Designing an antibody against an Alteromonadales carrier protein

The target is a carrier domain-containing protein from Alteromonadales, and the sequence here may be just one domain of it. The site spans parts of several helices and their adjoining loops, with many acidic side chains beside a small hydrophobic patch.

Target sequence: MADFKEVYEEIVELILELKDFEEEDISAGMSFEELSLDSLDFIEMQVSMKKKFQVVIKPEVFESGEISTLSQMCDYVVSLQEEAVA

Starting antibody Fv: VH: QVQLVQSGAEVKKPGASVKVSCKASGYTFTSQAIGWFRQAPGQGLEWIGDIDPDDGDTNYNEIFKGKATMTADTSTNTAYMELSSLRSEDTAVYYCSRALSSGIYGYWGQGTLVTVSS VL: DIQMTQRPDSLSASVGDRVTMSCKSSQSLLDSYYNDNTLTWYQQKPGQPPKLLIYWASANFSGVPDRFSGSGSGTDFTFTISSLQPEDIATYYCQNNVHDPITFGQGTKVEIK

A model of the two together, with the target as the first chain:
């Protein structure tokens, strides 16, 4: 089960592939707006998180504004893995 | 939805002990640390320590070592904090809180008032 | 230990006013791995537990209204309520989460004139 640091690393790597940032320009508290993420980038994140961490992120989470920063995203992905399983 | 429900208010005499419970629900109990905090009347917040329910590993604020004992029971999804050798200055509201995965405390119990008076 | 000093101790403002308060730490709160400051802001109303508002100095926690914002870096941090509402009467605390022990500022109490 991936922790916050592992999820953060994967998402930062993805952002570096999709956007024109240097690693030192990205910080944990940045908003998706500050990261210049668009609807296609959110789709890429959803696909990547399912592939790498086996979590399904519903699009309405982004639409509601409930998740709007890099750290919120990481906390959310970890929480989806932590769902109670019998 | 994450919930932390604490045991009820306690009135104790100096020298006694008290054990506060914190029952967790809405998430996997062993996945995140439980922190304990206190707030004396009219004062700010103090960190007592935290416990990893997965292995029982504890991390205490130095000023509470020997005073506070934190435990967790994974069979009941309940964290406990016991205070020994109570004094009147231990009168406070005691909170449990569950960390976010980032280690920042985002989910709080309702608080337990412990009153120590002779 | 990292000291957290808040200013002012209390303030009084009218509904709709912009409210600003500061938090100063005795050491830098920058985490070099996350390239961000581990400074947290809480709201606490009388008889209630603290409520997380802002983490990483400037990121709103989920469900927190946009009128609340945080800024600053290193040792100097600011919390702002852009348009004070009656339900914002509370004490606001800043918190260090970069080094043990976790420490809080003494709080800034906000009241309505």

All structures here are computer models of the complex, and every binding outcome is a prediction drawn from them, not a measurement. Antibody residues carry H: for the heavy chain or L: for the light chain, while target residues have no prefix. Numbering runs sequentially along each chain. Each step is compared with the parent sequence, the best design up to that point.

What happens with L:N60R in CDR-L2, where the asparagine's backbone hydrogen-bonds to Q72? The modelled interaction gets stronger, and the swap is kept. Arginine makes the same backbone bond. Elsewhere, the L:Y34 backbone gains a bond to Y8 while some packing is lost, so the contacts offer no clear explanation.

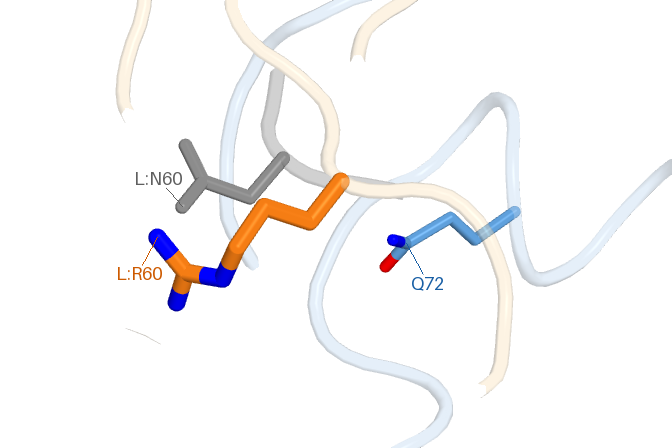
L:N60R beside Q72, with the old side chain gray, the new one orange and the target blue. In every panel, a dashed line is a polar contact in that particular model; a bond that most other predictions lack is treated as absent in the text.

H:T28 in CDR-H1 grazes E82, V85 and A86, while H:D57 in CDR-H2 has no lasting target contact. What do H:T28L and H:D57E do together? They are predicted to be neutral, and the parent sequence stays. Neither new side chain settles against the target, which may be why little changes.

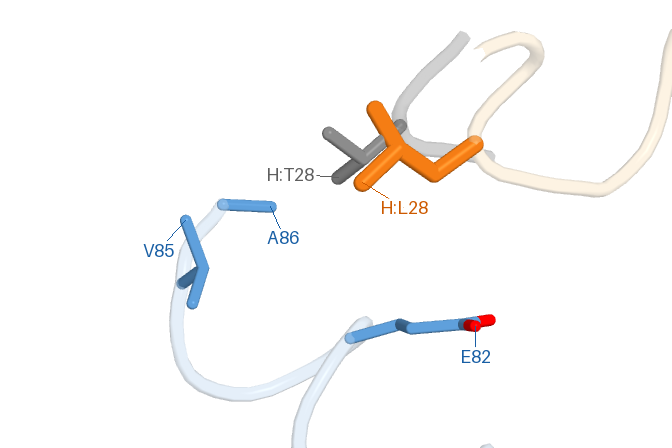
H:T28L with target residues E82, V85 and A86.

How does the design fare when H:T28D, at that same peripheral position, joins L:W56S, which replaces a CDR-L2 tryptophan resting against F4, A28 and S71? The predicted effect is strongly negative, and both swaps are dropped. The antibody can no longer be placed reliably on the target. Losing the broad ring is a plausible cause, though a new negative charge near E82 could contribute.

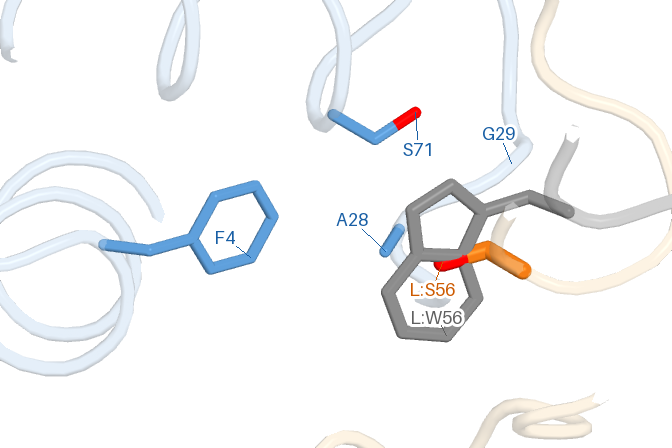
L:W56S with target residues F4, A28, G29 and S71.

L:N35 in CDR-L1 hydrogen-bonds to the backbones of E24 and I26 and lies against S27. Framework residue L:Y55 contacts Q72 and bonds to D75. What follows from L:N35K with L:Y55I? The pair is expected to help and enters the parent sequence. Lysine lies along E24 and S27, while isoleucine only brushes S71. A positive charge near acidic E24 may outweigh the lost hydrogen bonds, but this step cannot separate the two swaps.

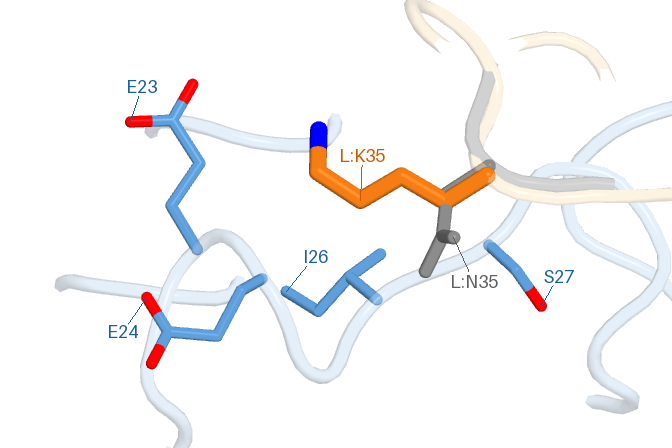
L:N35K with target residues E23, E24, I26 and S27.

What about H:Q32N with L:D36S? The CDR-H1 glutamine hydrogen-bonds to E82, and the CDR-L1 aspartate sits against S27, bonding to it and to the G29 backbone. The modelled interaction gets weaker, so neither swap is kept. The shorter asparagine loses E82. Serine bonds to S27 and the backbones of A28 and G29 but gives up the packing against S27, and L:A59 comes away from G29. Reduced reach at either position could be responsible.

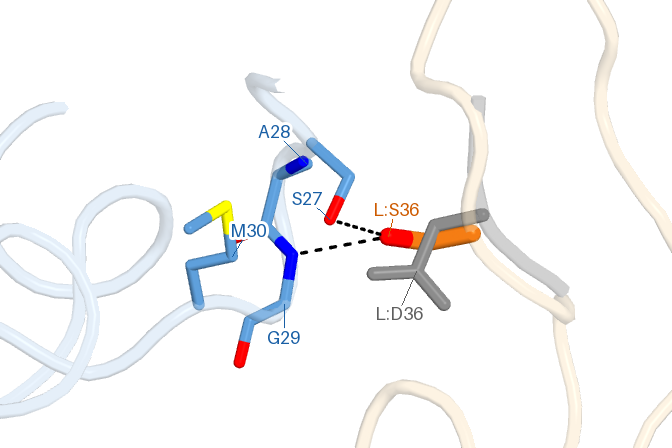
L:D36S with target residues S27, A28, G29 and M30.

H:T28 now only skims E82, and L:F61 in CDR-L2 only skims Q72. Does combining H:T28L with L:F61E matter? The combination is predicted to be beneficial, and both swaps carry forward. Leucine makes no stable contact and glutamate remains at the fringe of Q72, so the contacts leave this gain unexplained.

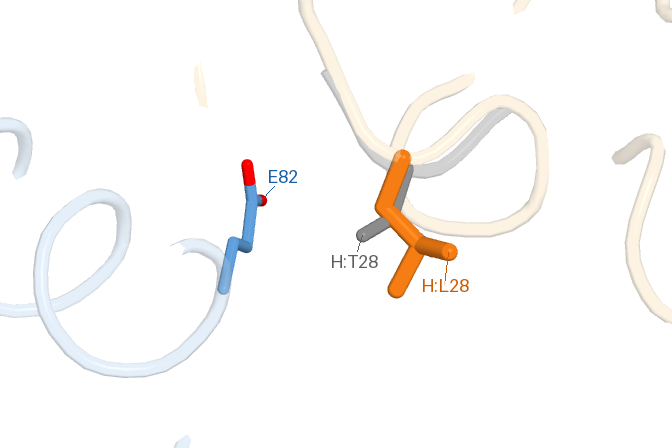
H:T28L with target residue E82.

H:S101 in CDR-H3 nestles against F4, D75 and V78, bonding to D75 through both backbone and side chain. L:D36 still holds S27 and G29. What is the effect of H:S101R plus L:D36N? The pair is expected to hurt badly and is discarded. Arginine forms a salt bridge with D75 and a bond to S71, but loses V78 and the backbone bond to D75. Asparagine hardly engages the S27–G29 loop. The salt bridge apparently cannot make up for a poorer fit in one or both places.

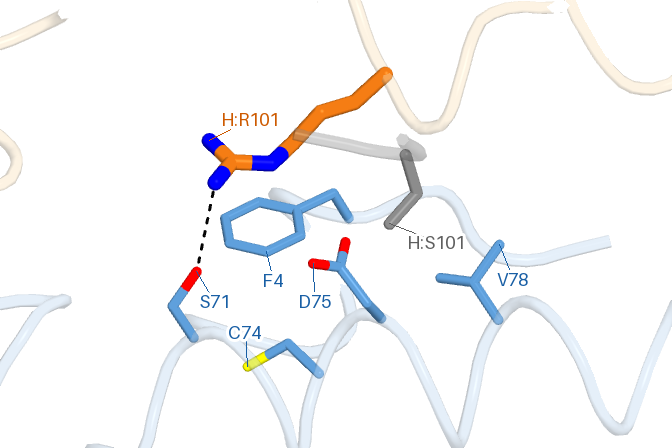
H:S101R with target residues F4, S71, C74, D75 and V78.

Neither H:Y27 in CDR-H1 nor H:I104 in CDR-H3 touches the target consistently. What comes of H:Y27S with H:I104T? The predicted effect is positive, and both join the parent sequence. Serine just reaches E82, and threonine has no lasting contact. Direct contacts do not explain the result, although smaller side chains might let the loops settle differently.

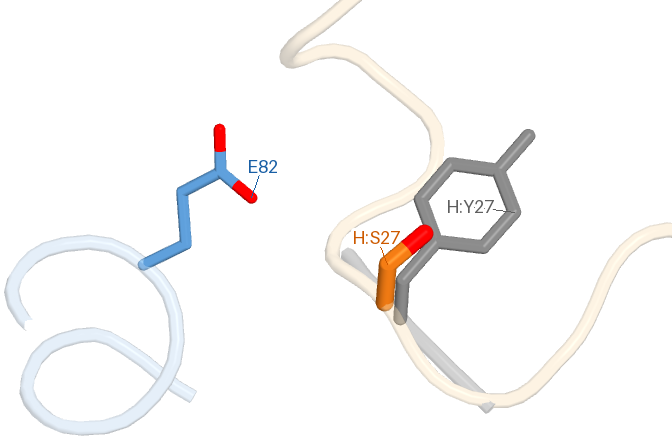
H:Y27S with target residue E82.

H:S102 in CDR-H3 rests on F4 and bonds to D75 through its backbone, while L:K35 lies along E24 and S27. How do H:S102I and L:K35Q turn out? The modelled interaction gets much weaker, and the parent sequence stands. Isoleucine scarcely meets F4 and loses the D75 bond, while neighboring H:S101 loses V78 and its own bonds to D75. Glutamine adds bonds to the backbones of E23, E24 and I26, H:L28 meets V85, and H:R98 forms a salt bridge with E82. Disturbing CDR-H3, removing the lysine's charge, or both seem to outweigh those gains.

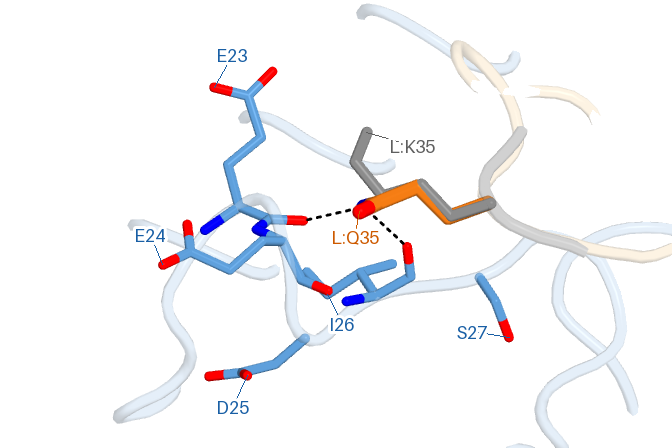
L:K35Q with target residues E23, E24, D25, I26 and S27.

What does H:S101W do alone, replacing the serine that touches F4 and V78 and bonds to D75? It is predicted to be deleterious and is not adopted. Tryptophan spreads across F4, D75, V78 and E82 and keeps the backbone bond to D75, but the side-chain bond disappears. So do the bonds from H:Q32 to E82 and from H:S102 to D75. A compact polar partner for D75 seems to be worth more here than extra surface.

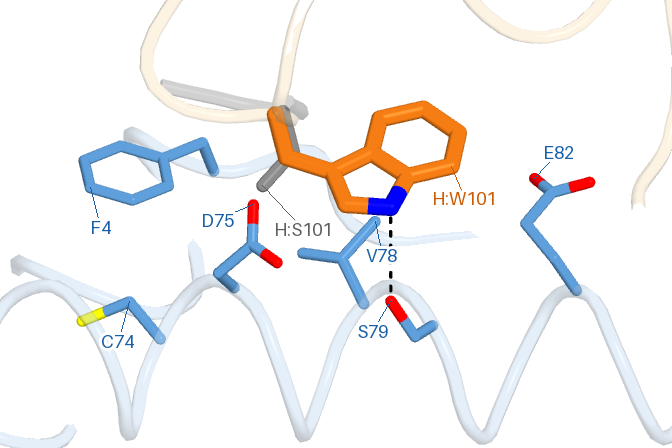
H:S101W with target residues F4, C74, D75, V78, S79 and E82.

L:E61 makes only glancing contact with Q72. What happens with L:E61A? The modelled interaction gets weaker, so glutamate stays. Alanine grazes Q72 in much the same way. This step isolates a preference for glutamate over alanine, but the contacts do not show why.

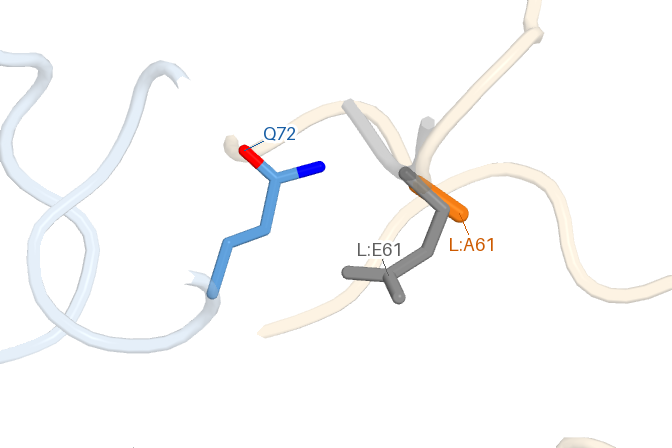
L:E61A with target residue Q72.

What if that glutamate near Q72 is changed by L:E61W, while H:S102D replaces the serine that contacts F4 and D75? The predicted effect is neutral, leaving the parent sequence as it is. Tryptophan settles against Q72, and aspartate keeps F4 but loses the backbone bond to D75. L:W56 also lets go of S71, and L:R60 loses its bond to Q72. The new packing may offset these losses.

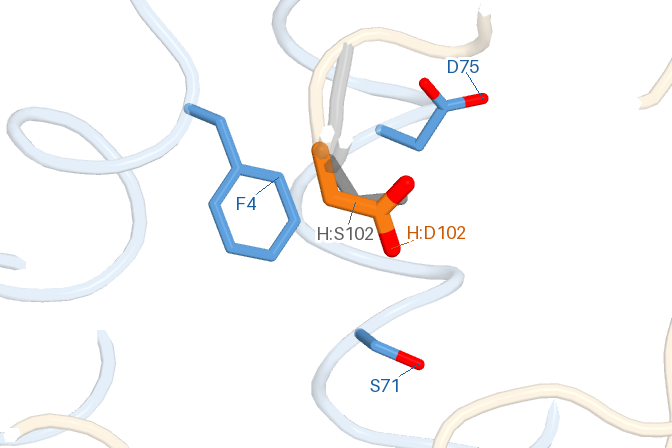
H:S102D with target residues F4, S71 and D75.

L:D36 bonds to S27 and the G29 backbone, and L:W56 covers A28, G29 and S71 while bonding to S71. How do L:D36V and L:W56F fare? They are predicted to be strongly deleterious and are set aside. Valine touches S27 and A28, and phenylalanine touches A28 and S71, but neither side chain can make the former hydrogen bonds. L:A59 also loses G29. This part of the target appears to need polar partners as well as packing.

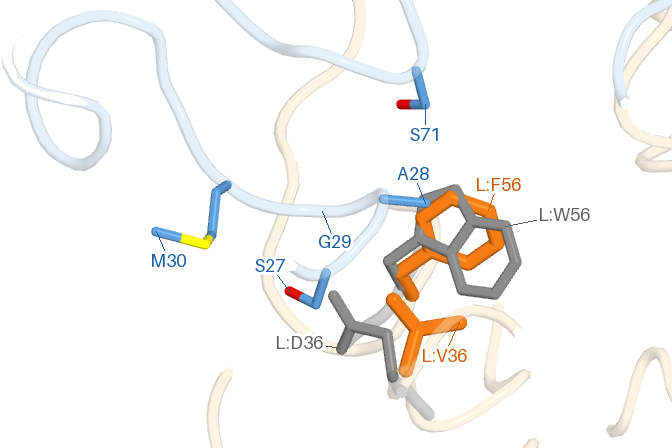
L:D36V and L:W56F with target residues S27, A28, G29, M30 and S71.

L:Y34 in CDR-L1 sits among F4, Y8 and A28, with a backbone-to-backbone bond to A28. What results from L:Y34R together with H:S102E, at the serine beside F4 and D75? The modelled interaction gets far weaker, and neither swap is retained. No dependable arrangement of the complex emerges, so the new contacts are unknown. Removing a ring from the hydrophobic patch is a plausible cause, but a long acidic side chain near D75 may also cost something.

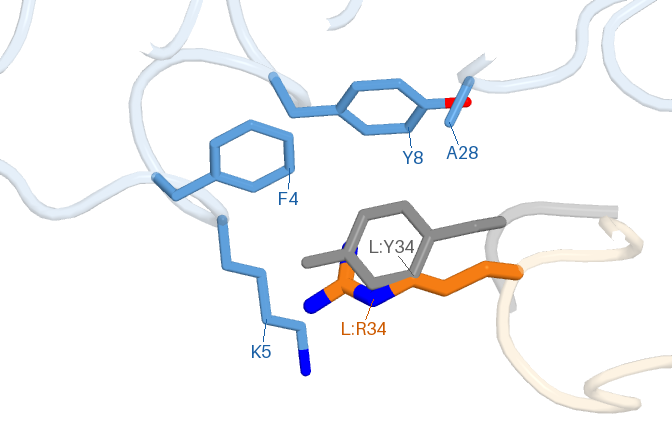
L:Y34R, with the variant laid onto the parent's pose, beside F4, K5, Y8 and A28.

H:S27 just reaches E82, and H:S101 still engages F4, D75 and V78. What do H:S27H and H:S101N bring? Together they are predicted to be neutral, so the parent sequence is unchanged. Histidine bonds to E82, while asparagine keeps F4 and V78 and bonds to D75 and S79. Meanwhile, H:S31 loses its packing against E82, H:Q32 its bond to E82, and H:S102 its bond to D75. The new contacts seem simply to replace old ones.

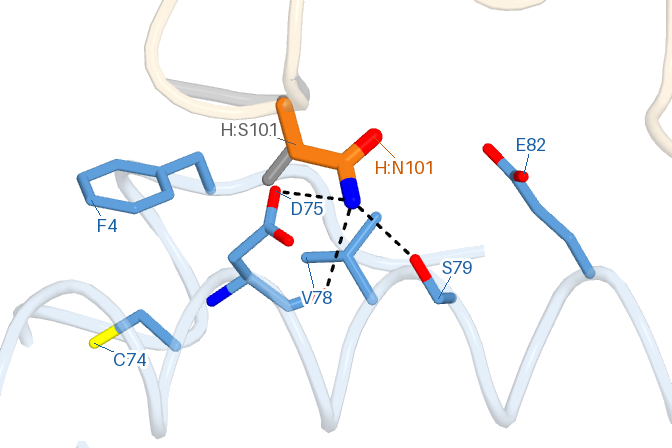
H:S101N with target residues F4, C74, D75, V78, S79 and E82.

In CDR-L2, L:W56 lies over A28, G29 and S71, and L:A59 rests against G29. What is expected of L:W56N with L:A59L? The predicted effect is sharply negative, and the swaps are rejected. The modelled complex is too uncertain for its contacts to be read. Loss of the tryptophan ring would fit the other steps that replace it, although leucine might also crowd G29.

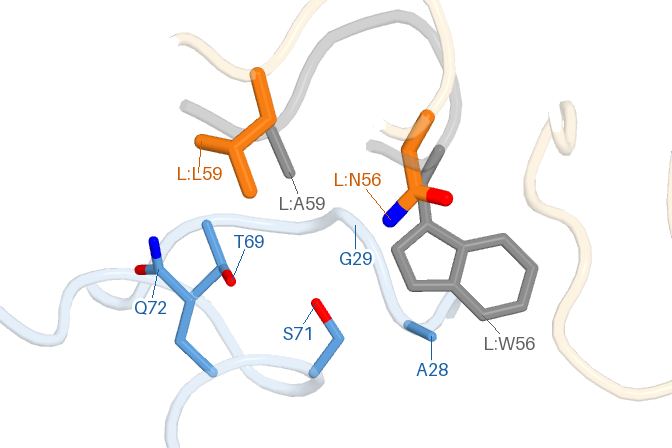
L:W56N and L:A59L with target residues A28, G29, T69, S71 and Q72.

The best design overall carries H:Y27S, H:T28L, H:I104T, L:N35K, L:Y55I, L:N60R and L:F61E. Its modelled interaction is far stronger than that of the starting antibody, and its interface is predicted with confidence.

Final sequence: VH: QVQLVQSGAEVKKPGASVKVSCKASGSLFTSQAIGWFRQAPGQGLEWIGDIDPDDGDTNYNEIFKGKATMTADTSTNTAYMELSSLRSEDTAVYYCSRALSSGTYGYWGQGTLVTVSS VL: DIQMTQRPDSLSASVGDRVTMSCKSSQSLLDSYYKDNTLTWYQQKPGQPPKLLIIWASARESGVPDRFSGSGSGTDFTFTISSLQPEDIATYYCQNNVHDPITFGQGTKVEIK

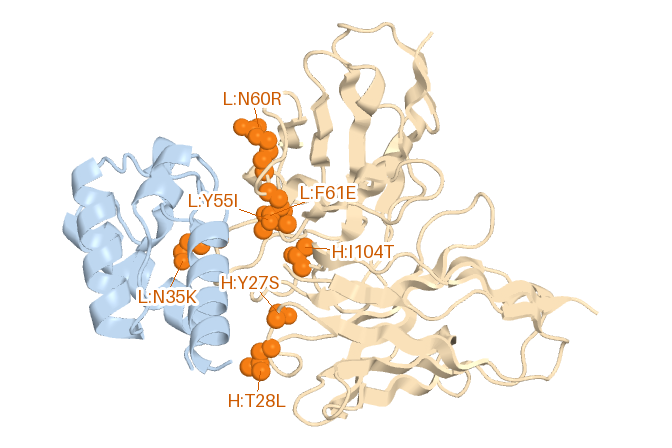
The whole final complex, with the target pale blue, the antibody pale orange and the side chains that differ from the start as orange spheres.

Against this target, the predictions favor compact polar residues at H:101 and H:102, where serines fit against F4 and hold D75, with H:S31 and H:Q32 bonding to E82. In the light chain, L:Y33 and L:Y34 supply aromatic rings around F4, K5 and Y8. The S27–G29 loop and S71 are best served by aspartate at L:36 and tryptophan at L:56, which combine packing with hydrogen bonds, beside a small L:A59. Around this core, the predictions favor arginine at L:60, glutamate over alanine at L:61, and lysine at L:35 paired with isoleucine at L:55.

They disfavor bulk at H:101 and changes that cost this position its bonds to D75. Every step that replaces L:Y34, L:D36 or L:W56 is also expected to hurt, although each includes a second swap that may share the blame. An added salt bridge or hydrogen bond is no assurance of stronger predicted binding when the core contacts are lost in exchange.